# Mutating a nanobody against a Spirosoma histidine kinase domain protein

A phenylalanine stands out from a helix of the target, with more aromatic side chains nearby and an aspartate in the adjoining loop. The target is a signal transduction histidine kinase dimerisation/phosphoacceptor domain-containing protein from Spirosoma, and the binder is a nanobody. All structures and outcomes here are computed predictions, not measurements.

Target sequence: MKRRRPDSPKTQPSLSEKEPEPSHRLDVLVHDLRNCISAIRFAQYFLDDKLSLSPHQLLAYQTVLRSNLSQATGLMDQFLQAAPVPGKQAISSAPSRTAFLKHLSGQLPQAVDSEGADQLAHLKKLVDIGLQGS

Starting nanobody: QVQLVESGGGSAQPGGSLRLSCAVSGSISDLDIIGWFRQAPGKQRELVARISVSDSRTNYADSVKGRFTISRDNGWNTVYLQSNSLKPEDSAVYYCNVVELDVRLAMISIYWGQGTQVTVSS

In silico complex, binder last:
């Protein structure tokens, strides 16, 4: 009797829609990272000019900033893990990866509030790790 | 889904004027801020002007204060940037930007237009 692993009791046509190709997954990660970095940059722009914000806007932009720092960190971890695919290195992916990471690095704010500062430092370190591996 | 279409860019002489328009369409439920950003070659995108939807409060970059005016129509369907006393330093691609803010969910949605080029002769 052939034996299958017990962790897949149902059909495994988990299916091309649920297992995107590595290049497609990388495109999604890049898209989501751009969105997070944009949100971080925007929130910090408004926070730097606090005289223009209502109390509710101030709280909302602080929350959005910290949420997107956390999300970008997780996305960067996935991005770094996905990039080294043995034997599937696209000849143009290294220059595009470097240009993308340099763009992200240039978009990040210099500083944020004390509660987000460690998250920002960690995110910058992940981006630097990506640049060193290119 | 929100769509932004900028228009009104082009060439100007120093001291001239341009009026930029941003047509805002689509489903906008929690519109918070509309603004104009610009990006010159080799520089980061920077805020030029913004308007808060809730109270129409405006804010301007120091480099454009007194020269640029942001405004809108009554329905927030179009936002304008009247750009007077133009300088060569104002040359850039100008982007319309919309921020939706859901305070209860602590979510922000940010939309960008494709940009319109402004070129001021030196």
């Amino acid at each position: 009797m052939k034996r299958r692993r017990p962790d897949s009791p149902k059909t495994q046509p988990s299916l091309s829609e649920k297992e995107p190709e590595p290049s497609h997954r990388l495109d999604v990660l890049v898209h989501d990272l751009r969105n997070c970095i944009s949100a971080i940059r925007f929130a910090q722009y408004f926070l730097d000019d606090k005289l223009s914000l209502s109390p509710h806007q101030l709280l909302a932009y602080q929350t959005v900033l910290r949420s997107n720092l956390s999300q970008a960190t997780g996305l960067m971890d996935q991005f770094l893990q996905a990039a080294p695919v043995p034997g599937k290195q696209a000849i143009s992916s290294a220059p595009s990866r470097t240009a993308f990471l340099k763009h992200l690095s240039g978009q990040l704010p210099q500083a944020v509030d004390s509660e987000g500062a460690d998250q920002l430092a960690h995110l910058k370190k992940l981006v630097d790790i990506g640049l060193q591996g290119s | 889904q929100v769509q932004l279409v900028e228009s009104g860019g082009g060439s100007a002489q120093p001291g001239g004027s341009l009026r930029l328009s941003c047509a805002v369409s689509g489903s906008i439920s929690d519109l918070d801020i509309i603004g104009w950003f610009r990006q010159a070659p080799g520089k980061q995108r920077e805020l030029v002007a913004r308007i808060s939807v809730s109270d129409s409060r405006t804010n301007y970059a120091d480099s454009v204060k007194g020269r640029f005016t942001i405004s809108r129509d009554n329905g927030w369907n179009t936002v304008y940037l009247q750009s007077n006393s133009l300088k060569p330093e104002d040359s850039a691609v100008y982007y319309c930007n919309v921020v939706e803010l859901d305070v209860r969910l602590a979510m922000i949605s940010i939309y960008w237009g494709q940009g319109t080029q402004v070129t001021v002769s030196s």

Numbering runs sequentially along each chain and follows no antibody scheme. That phenylalanine, target F46, initially meets binder I33, R50 and V99. Each mutant is compared with the parent sequence, the best design so far.

## R50→Y/I108→T

Binder R50, in CDR2, rests on target F46, forms a salt bridge with D49 and hydrogen-bonds to target S52. Binder I108, in CDR3, lies against target Y61 and V64.

The double mutant's predicted affinity comes out behind the parent's. The model cannot place it reliably on the target. Losing either the charge or the hydrophobic bulk could be responsible, and the parent stays.

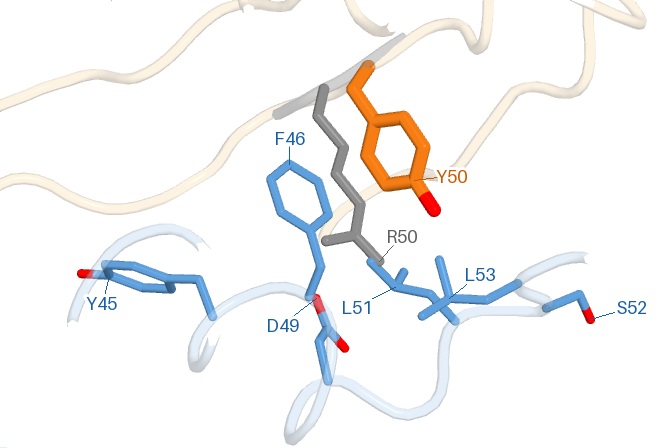
R50→Y near target F46, D49 and S52, with the old side chain gray, the new one orange and target residues blue. The close-ups each come from a single predicted structure, whose polar contacts are dashed; some don't hold up in repeat predictions, and the text doesn't count them.

## S52→D

Binder S52, in CDR2, only grazes target Q57.

After S52→D, the binder is expected to show about the same affinity as the parent. The aspartate hydrogen-bonds to target Q57, but the pose shifts and binder D32 loses its hold on that glutamine. One polar partner seems to replace another, and the mutation is not kept.

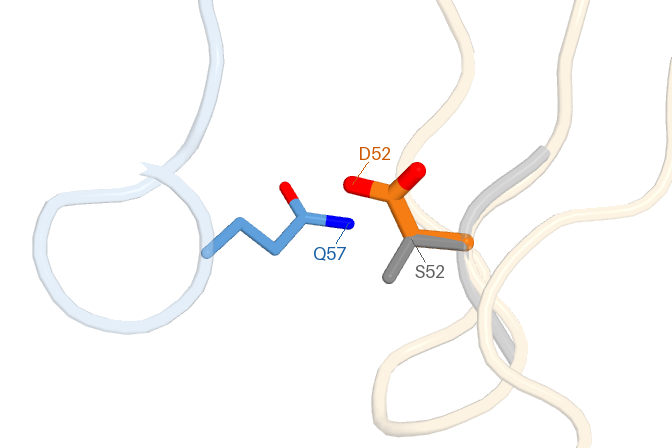
S52→D beside target Q57, with the old binder laid onto the new pose.

## I28→T/S54→D

Neither binder I28 in CDR1 nor binder S54 in CDR2 makes a lasting contact with the target.

Following both mutations, the modelled complex is more stable. T28 stays clear of the target, while D54 brushes target S54 and H56. In a shifted pose, binder R57 hydrogen-bonds to target Q57 and binder V103 reaches target A60, though some contacts with target F42 and D49 go. The benefit may be indirect and cannot be assigned to either mutation. Both enter the parent sequence.

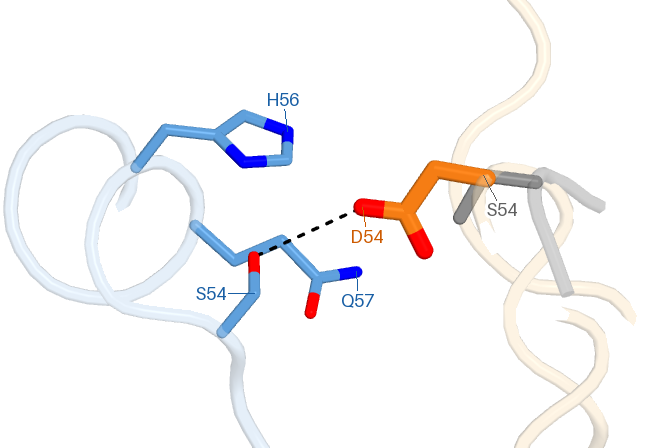
Binder S54→D near target S54, H56 and Q57.

## I108→S

Binder I108 now sits among target A39, F42, Y61 and V64, a hydrophobic patch spanning two helical segments.

I108→S is predicted to weaken binding greatly. No dependable pose emerges. A small polar serine probably leaves the patch unfilled, which suggests that threonine here also contributed to the earlier loss. Isoleucine stays.

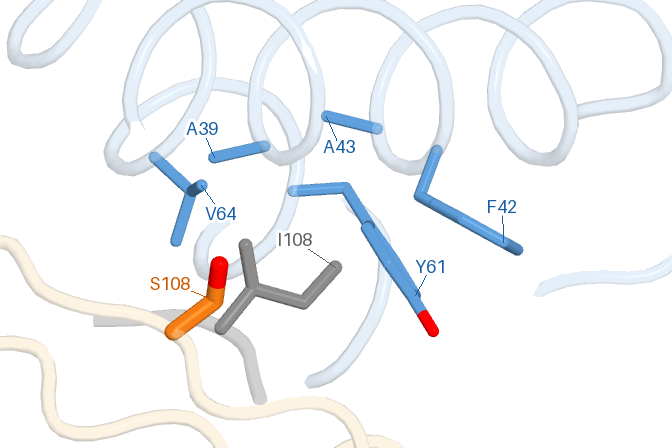
I108→S among target A39, F42, A43, Y61 and V64.

## I110→E

Binder I110, late in CDR3, leans on target F42.

The computed effect of I110→E on binding is favorable. Glutamate still lies against F42, as its methylene groups allow, and binder L101 loses contact with target A60. These contacts do not explain the gain. E110 is carried forward.

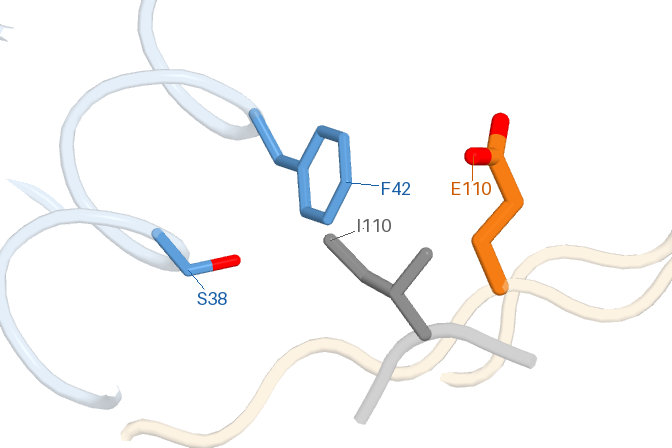
I110→E beside target S38 and F42.

## R50→I

In the current parent, binder R50 lies along target F46 and L51.

Set against that parent, the R50→I mutant comes out behind in predicted affinity. Isoleucine touches the same residues, and the pose moves, bringing binder E110 to target S38 and binder W112 to target F42. Hydrophobic contact alone seems unable to replace arginine's reach and positive charge near target D49. R50 is retained.

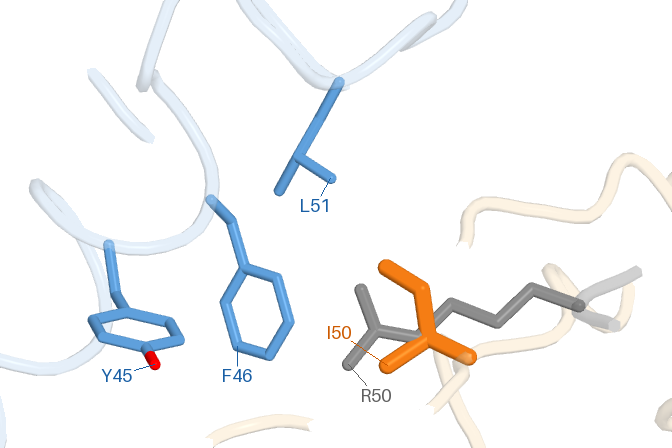
R50→I near target Y45, F46 and L51.

## I33→Y/L101→V

Binder I33, in CDR1, contacts target F46, and binder L101, in CDR3, covers target Y61 and V64.

With both changes, the binder is expected to lose affinity relative to the parent. Y33 spreads over target F46, Q57 and Y61, while V101 keeps Y61 but misses V64. The large ring may force the accompanying shift in pose, or valine may be too short. Neither is kept.

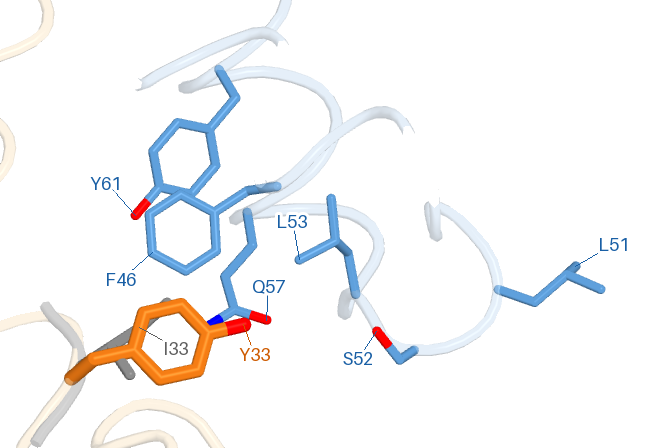
I33→Y near target F46, Q57 and Y61.

## D55→Y/D102→P

Binder D55, in CDR2, just skims target S54, and binder D102, in CDR3, is equally marginal against target V64.

The modelled complex is far less stable after these mutations. The mutant finds no convincing placement. Proline restricts the backbone and could distort CDR3, while tyrosine adds bulk to CDR2, so loop shape may matter more than the faint contacts suggest. Both aspartates stay.

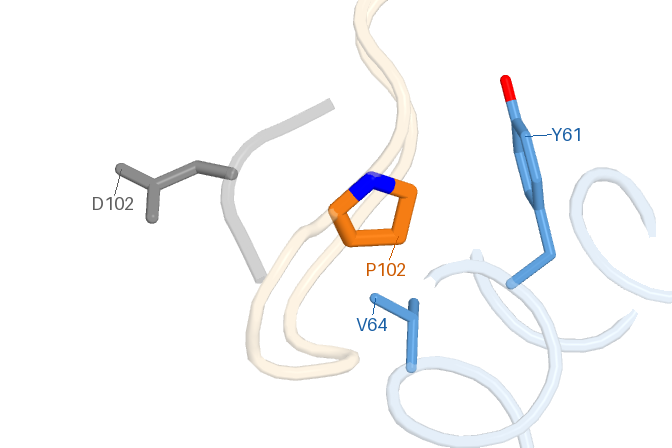
D102→P near target Y61 and V64, with the mutant laid onto the earlier design's pose.

## R57→K

Binder R57, in CDR2, hydrogen-bonds to the backbone of target L53 and rests against target S54.

R57→K weakens predicted binding. Lysine holds no persistent contact, and the pose shifts. The charge is unchanged, so this target loop probably prefers the broad guanidinium group, with its several hydrogen-bond donors. The parent keeps arginine.

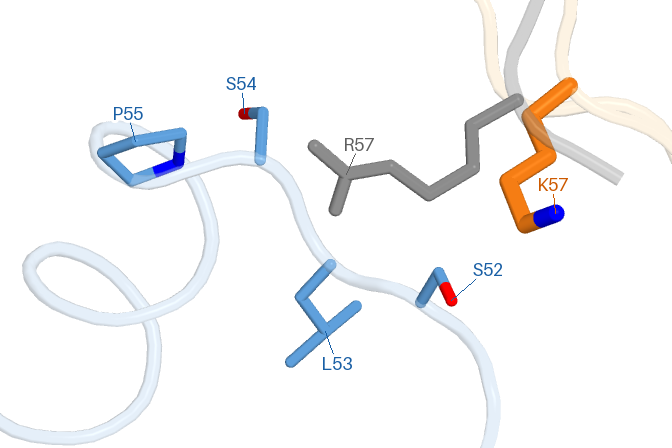
R57→K beside target S52, L53, S54 and P55.

## L101→I

Binder L101 sits on target Y61 and V64, about a helical turn apart.

The effect of L101→I is computed to be favorable. Isoleucine preserves those contacts and adds target A60. Moving the branch closer to the backbone without losing a carbon appears to fit this helix face better. I101 joins the parent sequence.

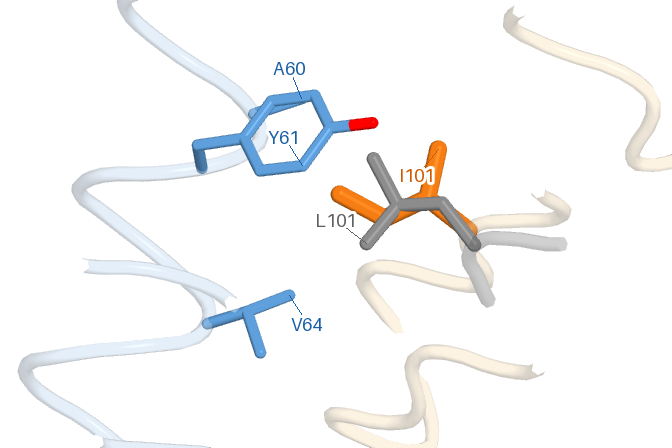
L101→I against target A60, Y61 and V64.

## D55→Q

Binder D55 still makes only glancing contact with target S54.

The D55→Q mutant trails the parent in predicted affinity. Glutamine does not settle on the target, although binder N59 gains a hydrogen bond to target D49. The contacts leave the loss unexplained, but aspartate may help shape the CDR2 turn. It stays.

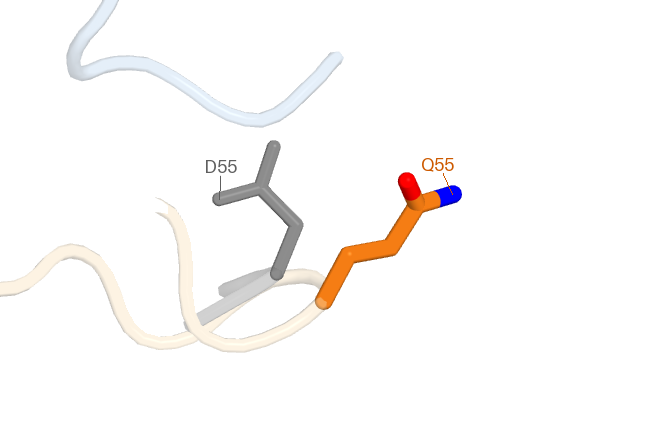
The site of D55→Q, with the old binder laid onto the new pose and no target residue close enough to draw.

## V99→T/A106→V

In CDR3, binder V99 presses on target F46, and the backbone of binder A106 hydrogen-bonds to target N68.

After this pair, the binder is expected to show a large loss of affinity. Yet T99 still meets F46, and V106 keeps the backbone bond while adding target S67. A hydroxyl against an aromatic surface may be costly to bury, or valine may crowd the helix. The two effects cannot be separated, and both mutations are dropped.

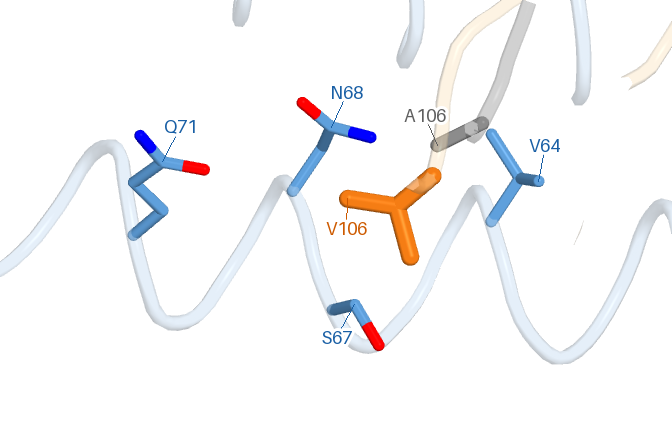
A106→V near target V64, S67, N68 and Q71.

## S56→G/L105→R

Binder S56 in CDR2 and L105 in CDR3 both lack a stable target partner.

Following these mutations, the complex is predicted to be more stable. Neither new residue engages the target either, but the pose adjusts: binder D32 settles against target Q57, and binder R57 regains its bond to the target L53 backbone. Glycine may ease the turn beside R57, or arginine may suit an exposed position better than leucine. The pair is carried forward.

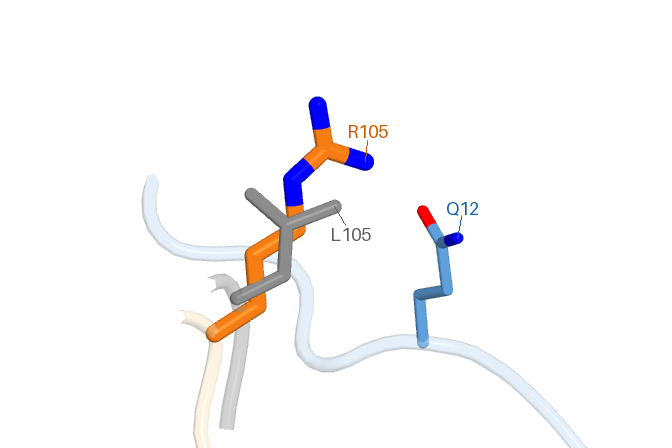
L105→R near target Q12, with the old binder laid onto the new pose.

## N97→R/I108→Y

Binder N97, at the base of CDR3, hydrogen-bonds to target R5. Binder I108 nestles among target F42, A43, Y61 and V64.

N97→R/I108→Y sharply weakens modelled binding. R97 merely brushes target F46, and Y108 lies on target S38, A39 and F42, away from Y61 and V64. As the pose shifts, binder V99 leaves target F46. Tyrosine may be too big for the patch, and arginine may repel target R5. The parent stands.

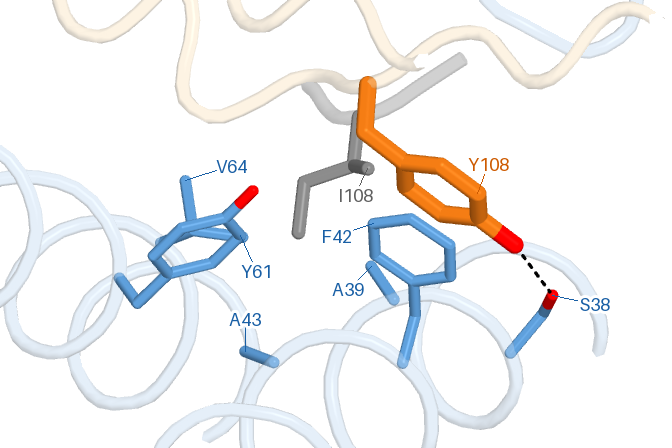
I108→Y among target S38, A39, F42, Y61 and V64.

## D54→S/E110→I

Both mutations restore starting residues. Binder D54 now hydrogen-bonds to target S54, while binder E110 forms a salt bridge with target R5 and contacts S8 and F42.

The computed effect is strongly detrimental. Binder S54 loses touch with the target, and I110 lies on target F42 and F46 in an altered pose. The lost salt bridge is a plausible cause, consistent with glutamate's earlier gain, though position 54 may share the blame. D54 and E110 remain.

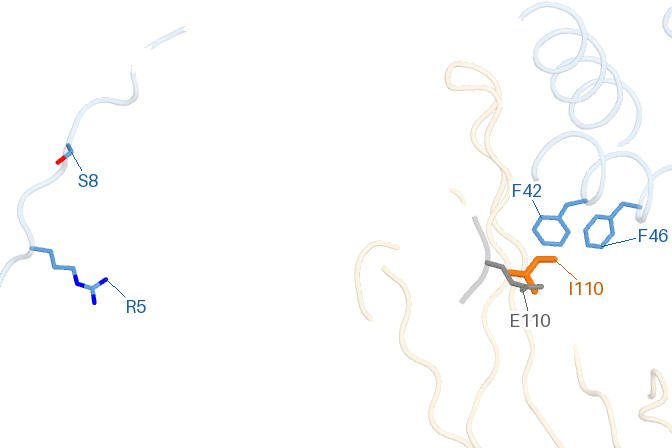
E110→I near target R5, S8, F42 and F46.

## M107→Q

Binder M107, in CDR3, rests on target Q12 in the N-terminal loop region.

In predicted affinity, the M107→Q mutant comes out about even with the parent. Glutamine only grazes target V64, and binder R50 loses its salt bridge to target D49. Neither the Q12 contact nor that bridge seems decisive here. Methionine stays.

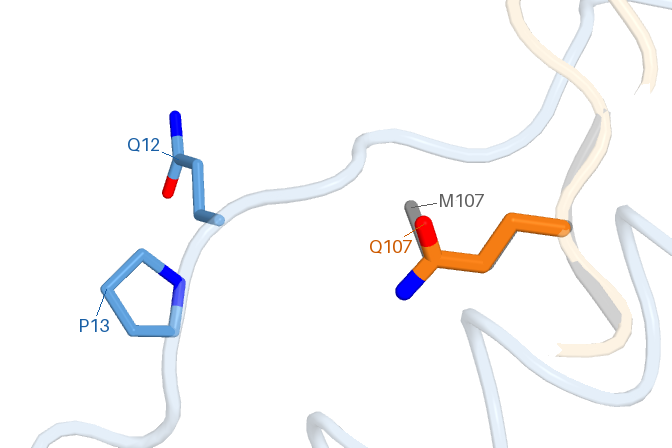
M107→Q near target Q12 and P13.

## N97→F

Binder N97 keeps its hydrogen bond to target R5.

After N97→F, the binder is expected to lose affinity relative to the parent. The ring contacts target F46, but the bond to R5 is gone. Together with the arginine mutant, this suggests that the position suits a compact hydrogen-bond acceptor. N97 is kept.

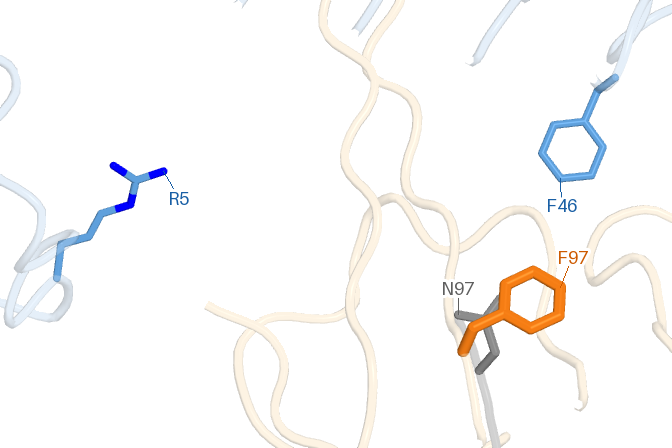
N97→F beside target R5 and F46.

## R50→P/V99→I

Binder R50 pairs with target D49, and binder V99 sits against target F42 and F46.

The modelled complex is less stable with these mutations. P50 touches target L51, and I99 keeps both phenylalanines. The pose shifts, adding framework contacts with target Y45 but pulling binder I108 off target F42 and binder R57 off the target L53 backbone. Proline removes the charge and may strain the strand, though the larger isoleucine could also contribute. Neither is adopted.

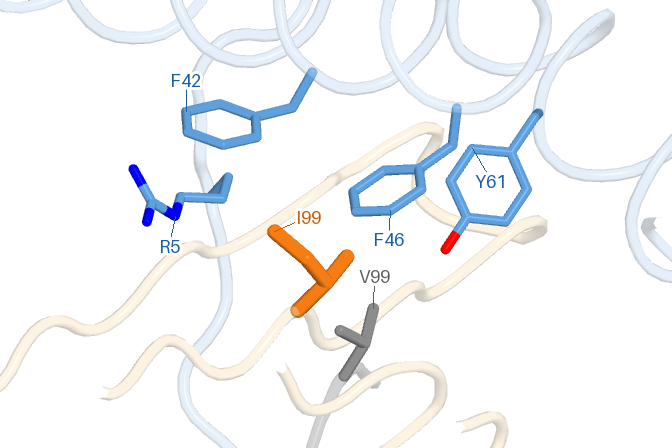
V99→I near target R5, F42, F46 and Y61.

## The best design

The best design carries I28→T, S54→D, S56→G, L101→I, L105→R and I110→E. It is predicted to bind far better than the start, with a confidently modelled interface.

Final nanobody: QVQLVESGGGSAQPGGSLRLSCAVSGSTSDLDIIGWFRQAPGKQRELVARISVDDGRTNYADSVKGRFTISRDNGWNTVYLQSNSLKPEDSAVYYCNVVEIDVRRAMISEYWGQGTQVTVSS

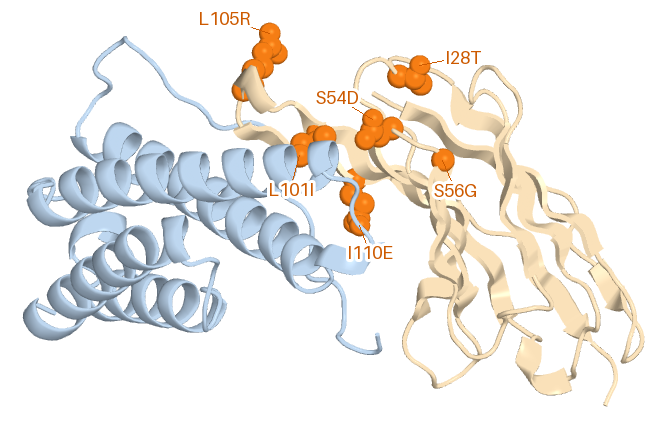
The whole final complex, with the target pale blue, the binder pale orange and side chains that differ from the start as orange spheres.

## What this target wants

The predictions favor medium-sized aliphatic side chains on the helical face. Binder I108 fills the patch formed by target F42, A43, Y61 and V64, binder I101 covers target A60, Y61 and V64, and binder I33 and V99 meet target F46.

Around this core, they favor specific polar partners. Binder E110 and N97 engage target R5. Binder R50 sits by target D49, and binder R57 bonds to the backbone of the target loop at L51 and L53. Binder D32 hydrogen-bonds to target Q57 and Y61, and binder D54 to target S54. Binder positions 52 and 107 look more tolerant.

The predictions argue against a small polar residue at binder position 108, isoleucine at 50, lysine at 57, glutamine at 55 and phenylalanine at 97. Tyrosine at 33 or 108, threonine at 99 and proline at 50 or 102 are also suspect, although each appears only alongside another mutation.